# Changing a minibinder against N-acetylmuramoyl-L-alanine amidase

The target is N-acetylmuramoyl-L-alanine amidase.

Target sequence: MKICITVGHSILKGGKSTGVNGIVDEYNYNKKLAPMLAEMLISQGNTVDVIICPERHFMSEREEFFYRVPKVNSGKYDLLVELHLNKADGTQCGTEVLYYGKEGLEYAKRVSNRLGELFENRGAKKRENLYILRNTNPVAIQIESFFCDNVNDCNKANESGYDYIARLITEGILNKDINM

Starting binder: MEIELEGEPEDDEAAEIVELFRRVFRRRRSPGELRLIILGRDRDGRRPVEFVLRVRRRRRRRRR

In silico complex, binder last:
């Protein structure tokens, strides 16, 4: 497959994050996850592009989308995977994968089930109004890997490392076991 | 293996992101290629900067 990985959000020119921050910062976590995921998917015979917004380059989240969405749509990808973390009140936990259409549901179920081996499995969730899912041409999923403000989720992620979480995501995307 | 980067990061944020990917990709045991698109602007503020990270076999050197 030709796969696009996008890291959600950035830190704006004014220093404000457009993502969530708790015990773990969403943007900083996913910048480190993305290279692991990309490398693993390439090792399984896929073509991978990664798109990241650098810190302190944009004035707003709208401007981030203005650059990201056209780059995705010009690439003619089979799958778009956008990396996020969740946040609530510090007591909610688990993993969920957001999707738009029927093809996205299949990927979202598989990825949420694999991440569910480590985190509470909140499942695949349809989200027709999310900007990245609605406005990109490829089959797309948005991965909410865990709650960045939940102590237990953050401990699980830290103890497992980026390699393990990237493996779970890759196994879900490709629907196969990967020996490490 | 030898890592080759097409493109030159012109600021510290882009260079930091490129280094995150270099660190992971230098562990590869086979050739591979990643297109890394950093959506910052060039020095003139005009467009995203694109990089290609390639892992290649080291060329055989002459014996001497």
């Amino acid at each position: 497959m030709k796969i696009c990985i996008t890291v959600g959000h950035s830190i704006l020119k004014g220093g404000k994050s457009t993502g969530v921050n708790g015990i773990v910062d969403e943007y900083n976590y996913n910048k480190k996850l993305a290279p692991m995921l990309a490398e693993m998917l390439i090792s399984q015979g896929n073509t991978v592009d990664v798109i990241i917004c650098p810190e302190r380059h944009f004035m707003s989240e709208r401007e981030e989308f203005f650059y990201r969405v056209p780059k995705v749509n010009s690439g003619k990808y089979d799958l778009l995977v956008e990396l996020h973390l969740n946040k609530a009140d510090g007591t909610q936990c688990g993993t969920e994968v957001l999707y738009y259409g029927k093809e996205g549901l299949e990927y979202a179920k598989r990825v949420s089930n694999r991440l569910g081996e480590l985190f509470e499995n909140r499942g695949a969730k349809k989200r027709e109004n999310l900007y990245i899912l609605r406005n990109t041409n490829p089959v797309a999923i948005q991965i909410e890997s865990f709650f960045c403000d939940n102590v237990n989720d953050c401990n699980k992620a830290n103890e497992s490392g980026y390699d393990y979480i990237a493996r779970l995501i890759t196994e879900g995307i490709l629907n196969k076991d990967i020996n490490m | 293996m030898e890592i080759e980067l097409e493109g030159e990061p012109e600021d510290d944020e882009a260079a930091e992101i490129v280094e995150l990917f270099r660190r992971v990709f230098r562990r590869r045991r086979s050739p591979g290629e990643l297109r890394l698109i950093i959506l910052g602007r060039d020095r003139d503020g005009r467009r995203p900067v694109e990089f290609v990270l390639r892992v290649r076999r080291r060329r055989r050197r002459r014996r001497r």

All structures and outcomes here are computed predictions, and none has been measured in an experiment.

## The binder's second strand

What does R35D, a charge reversal on the binder's second strand, do to the starting design?

Computed binding goes down sharply. The binder's Arg35 forms a salt bridge with the target's Asp49 and a backbone hydrogen bond with its Val50. With aspartate there, no reliable bound arrangement emerges. Two facing acids probably repel, and aspartate also suits strands poorly. The starting design remains the reference, the best so far, on which each candidate is built and against which it is judged.

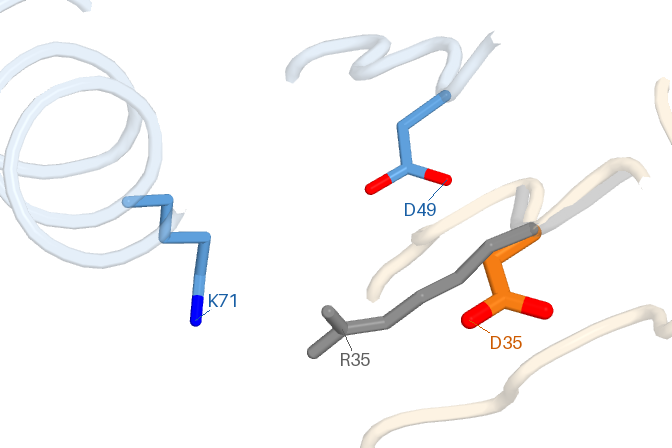
R35D near the target's Asp49 and Lys71, with the old side chain in gray, the new one in orange and target residues in blue. Only one of the repeated predictions is pictured each time, with dashes for its possible hydrogen bonds; only those that persist from model to model count as bonds in the text.

How does the neighbouring change L34D fare?

The predicted effect is strongly negative. The binder's Leu34 rests against the target's Ile42, whereas the aspartate candidate cannot be placed with confidence. A likely reason is the cost of stripping water from a charge to set it against a hydrophobic side chain.

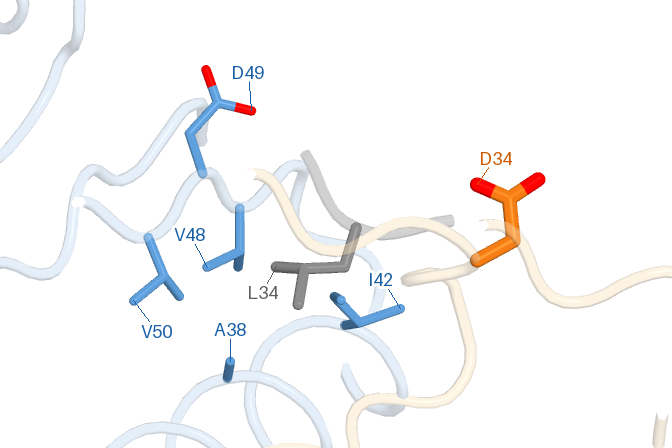
L34D laid onto the earlier design's pose, with the target's Ala38, Ile42 and Val48.

What happens with L34K+R35N?

The pair is expected to hurt badly. The reference's contacts with the target's Ile42, Asp49 and Val50 give way to an uncertain pose. Lysine brings charge to a hydrophobic spot, and asparagine removes a favorable charge and is a weak strand former. Either or both could be responsible.

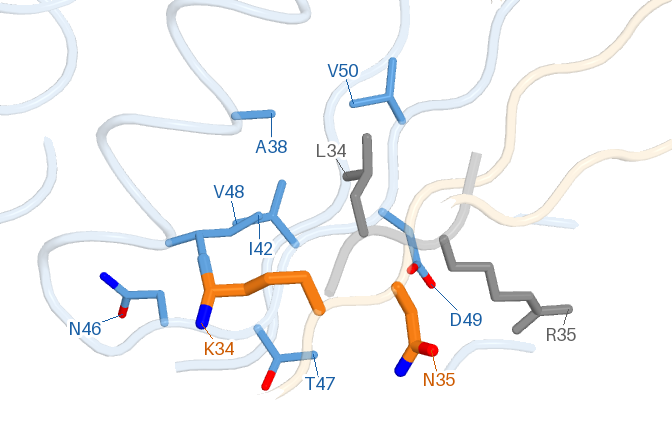
L34K+R35N beside the target's Ile42, Val48, Asp49 and Val50.

And L34I+G40Y, toward opposite ends of the same strand?

Computed binding goes up, and this candidate becomes the reference. The binder's Ile34 keeps the hydrophobic contact with the target's Ile42. Where the binder's Gly40 only grazed the surface, Tyr40 lies against the target's Pro54 and His57, and its neighbour Arg41 gains packing with the target's Glu63 and Tyr67.

Isoleucine suits strands and an aromatic ring can cover a proline, so either change may contribute. Meanwhile the binder's Asp11 loses a hydrogen bond to the target's His57, and the binder's Pro48 leaves the target's Tyr67. The binder's Arg35 also loses its salt bridge, which suggests that this bridge is dispensable.

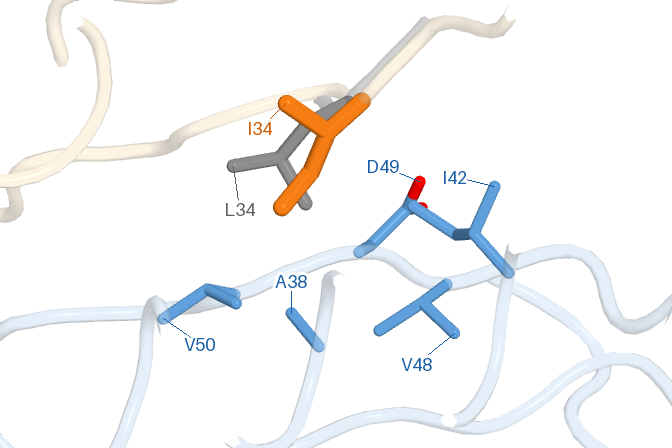
L34I with the target's Ala38, Ile42, Val48 and Val50.

## The binder's helix

What comes of F25Y, which adds a hydroxyl to a ring on the helix?

The predicted effect is negative. Like Phe25, the binder's Tyr25 sits against the target's Glu39 and Ile42, and it adds a hydrogen bond to that glutamate's backbone. Elsewhere, the binder's Arg28 loses its hydrogen bond to the target's Ser43, and the binder's Arg35 comes near the target's like-charged Lys71. Accommodating the hydroxyl may cost more than the new bond returns.

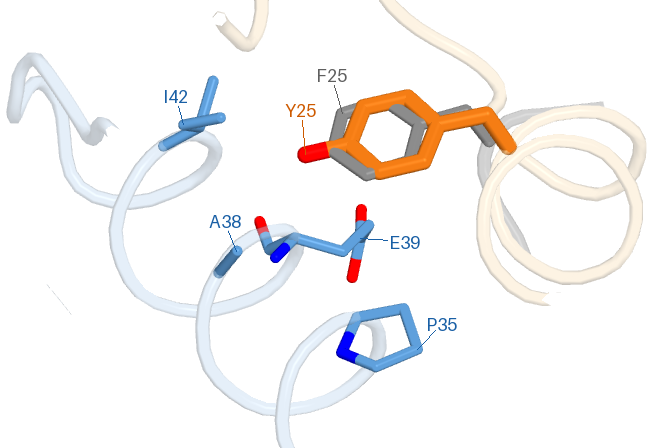
F25Y beside the target's Ala38, Glu39 and Ile42.

How does L20I+F25M compare, with both helix positions staying hydrophobic?

Computed binding holds about level, and the reference stays. The binder's Leu20 touches the target's Lys31 and Lys32, while isoleucine reaches only the first. The binder's Met25 gives up the target's Ile42 and only brushes its Glu39. Gains on the strand may compensate: the binder's Ile34 meets the target's Ala38, and the binder's Arg35 recovers its salt bridge.

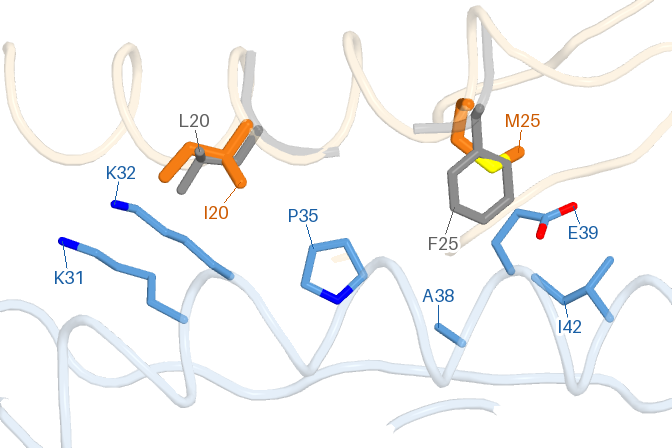
L20I+F25M with the target's Lys31, Lys32, Glu39 and Ile42.

What about V24Y+E33V, one change on the helix and one on the second strand?

Computed binding goes down a long way. The binder's Tyr24 keeps valine's contacts with the target's Pro35, Met36 and Glu39 and adds a hydrogen bond to the last. Binder position 33 hardly reaches the target in either form. However, the binder's Phe25 and Arg28 lose their links to the target's Ile42 and Ser43, respectively. The larger ring may displace the helix, though the two changes cannot be separated.

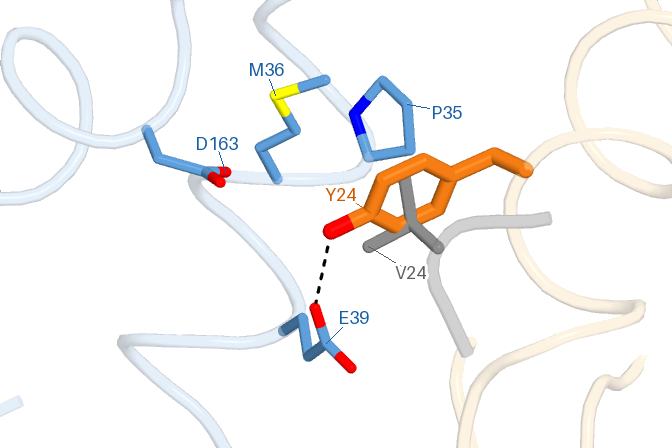
V24Y among the target's Pro35, Met36, Glu39 and Asp163.

## The target's Tyr67 patch and the interface rim

What does R46L do on the binder's third strand?

It is expected to help, and it is carried forward into the reference. The binder's Arg46 merely skims the target's His57, whereas Leu46 settles on the target's Tyr67. Leucine plausibly gives that ring a good nonpolar partner, even though the binder's Leu39 loses its own contact with it.

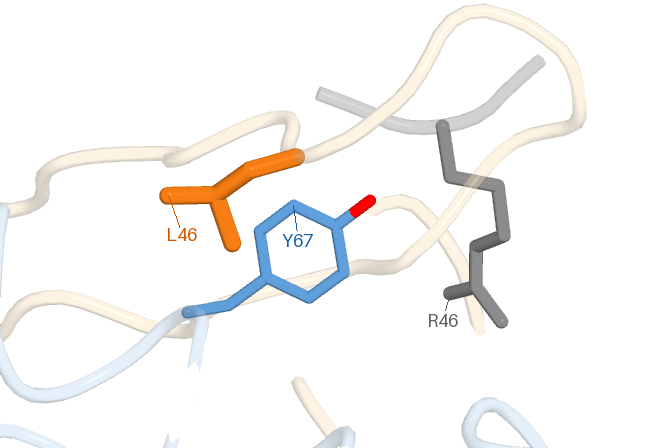
R46L beside the target's Tyr67, with the old binder laid onto the new pose.

How does the new reference respond to R27Y, at the end of the helix?

The predicted effect is roughly neutral, so the change is not kept. The binder's Arg27 lies on the target's Met36 and pairs with its Asp163, while the tyrosine finds no lasting contact. A salt bridge from the binder's Glu16 to the target's Lys31 also disappears. These charge pairs seem to add little, perhaps because water competes for them.

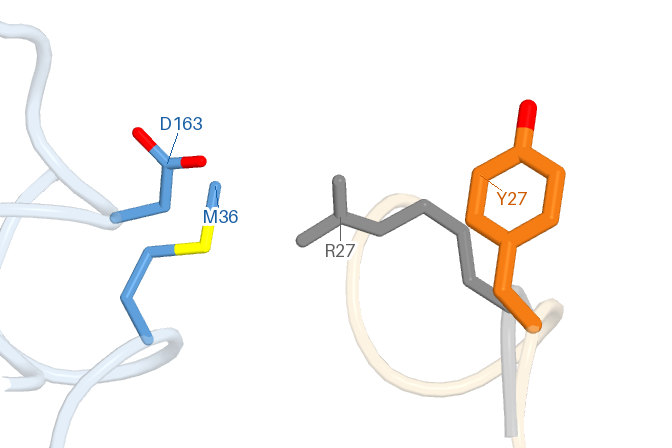
R27Y with the target's Met36 and Asp163.

What follows from R41E, a charge reversal on the second strand?

Computed binding is about unchanged, and the reference stands. The binder's Arg41 contacts the target's His57, Phe58 and Tyr67 and forms a salt bridge with its Glu63. Glutamate keeps the Phe58 and Tyr67 contacts and hydrogen-bonds to the backbone of the target's Met59, which may offset having two acids close together.

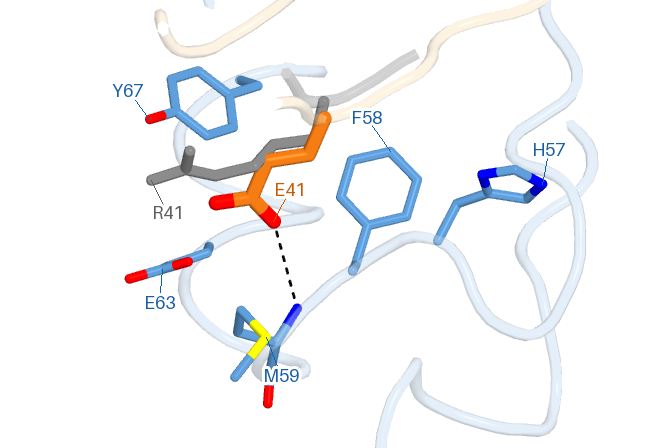
R41E among the target's His57, Phe58, Met59, Glu63 and Tyr67.

What is the effect of shortening a third-strand side chain with L46V?

It is expected to make little difference, and leucine stays. The binder's Val46 still meets the target's Tyr67 and also touches its Phe58. Either aliphatic side chain appears adequate for this aromatic patch.

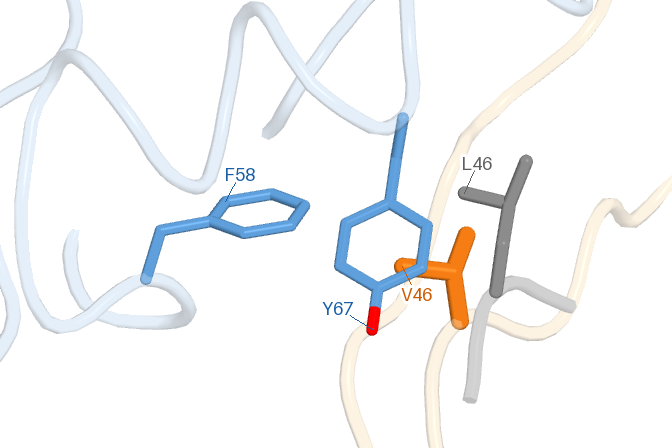
L46V beside the target's Phe58 and Tyr67.

How does R41Q, an uncharged option on the second strand, perform?

Computed binding stays near that of the reference, which is retained. The binder's Gln41 replaces arginine's salt bridge to the target's Glu63 with a hydrogen bond and adds another to the target's Met59 backbone. Arginine, glutamate and glutamine all lie against the target's Phe58 and Tyr67, so that shared packing may matter more than charge.

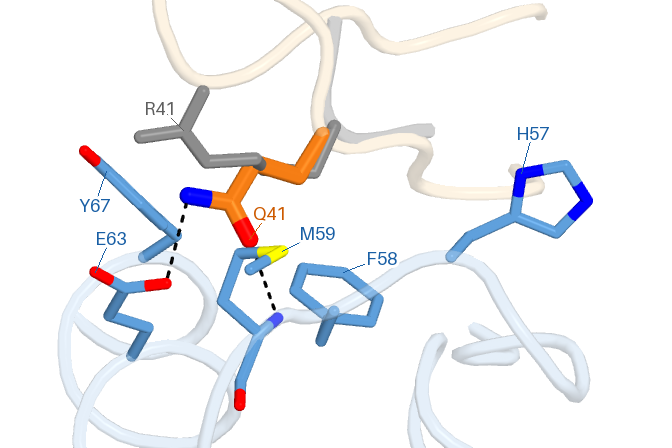
R41Q with the target's Phe58, Met59, Glu63 and Tyr67.

## The binder's strand ends and loops

What happens when E33Q removes a charge early in the second strand?

The predicted effect is negligible, and the change is set aside. Both side chains only graze the target's Ile42, so there is probably little to gain or lose locally. Farther off, the binder's Glu13 gains packing with the target's Tyr27, and the binder's Leu39 loses touch with the target's Lys71.

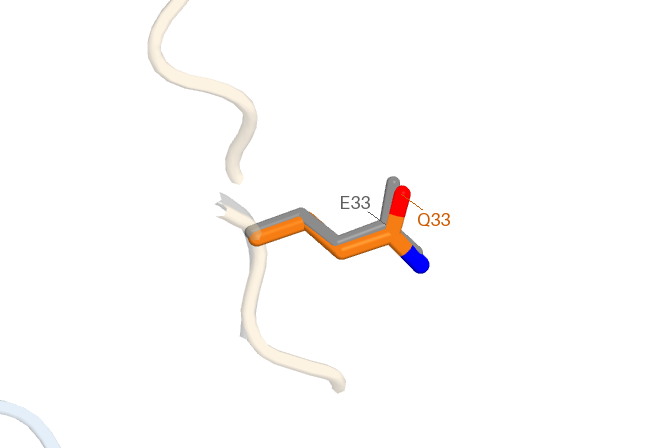
E33Q, with no target residue near enough to be drawn.

What does R62L do in the binder's tail?

It is expected to hurt. Neither arginine nor leucine makes a steady contact with the target here. The binder's Glu13, distant in sequence, loses its packing with the target's Pro54 and its hydrogen bonds to the target's Tyr27 and Glu55 backbone. The contacts do not explain how a tail change would cause this.

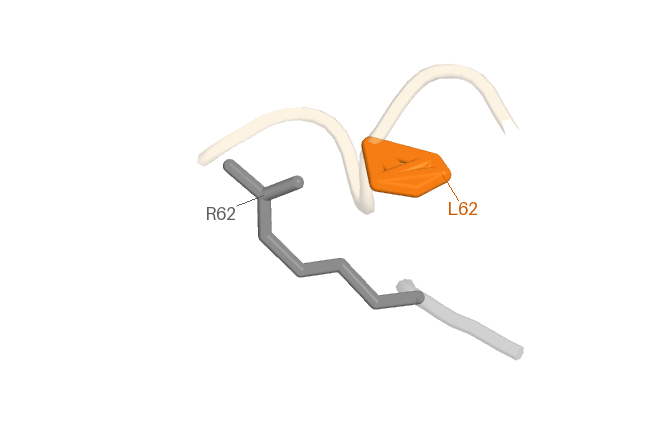
R62L, with the old binder laid onto the new pose and no target residue within drawing range.

How does R28L+L46Y fare, changing the loop after the helix and the third strand?

Computed binding goes down steeply. The binder's Leu28 touches the target's Glu39, Ile42 and Ser43, but cannot make arginine's salt bridge to Glu39 or hydrogen bond to Ser43. The binder's Tyr46 meets the target's Tyr67, as leucine does, and the binder's Glu16 loses its bridge to the target's Lys31. Lost polar pairing, extra bulk at binder position 46, or both could account for the drop.

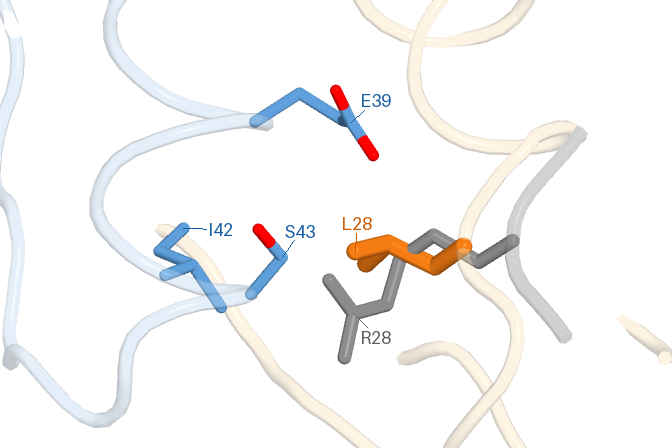
R28L beside the target's Glu39, Ile42 and Ser43.

## The whole interface

The best design carries L34I+G40Y+R46L, and its predicted binding is far better than the start's, with a confidently modelled interface.

Final binder: MEIELEGEPEDDEAAEIVELFRRVFRRRRSPGEIRLIILYRDRDGLRPVEFVLRVRRRRRRRRR

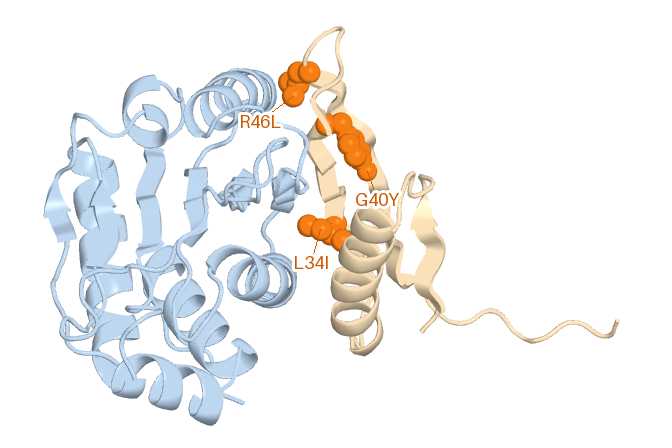
The final complex, with the target in pale blue, the binder in pale orange and the side chains from L34I+G40Y+R46L as orange spheres.

The predictions favor a binder whose strand pairs, through the backbones of Arg35, Ile37 and Leu39, with the target's Val50 and Ile52. Alongside it, the binder's Ile17, Leu20, Phe21, Val24 and Phe25 form a hydrophobic helix face. Binder position 34 does best with a hydrophobic side chain against the target's Ile42, and position 46 with leucine or valine against the target's Tyr67. Tyrosine at binder position 40 covers the target's Pro54 and His57, though its predicted benefit is seen only together with L34I. Binder positions 27 and 41 tolerate the substitutions tried, and 33 accepts glutamine.

On the binder, the predictions argue against aspartate at 34 or 35, tyrosine at 25 and, for unclear reasons, leucine at 62. On the weaker evidence of paired changes, they also favor keeping position 24 small, keeping Arg28 opposite the target's Glu39, and avoiding L34K+R35N.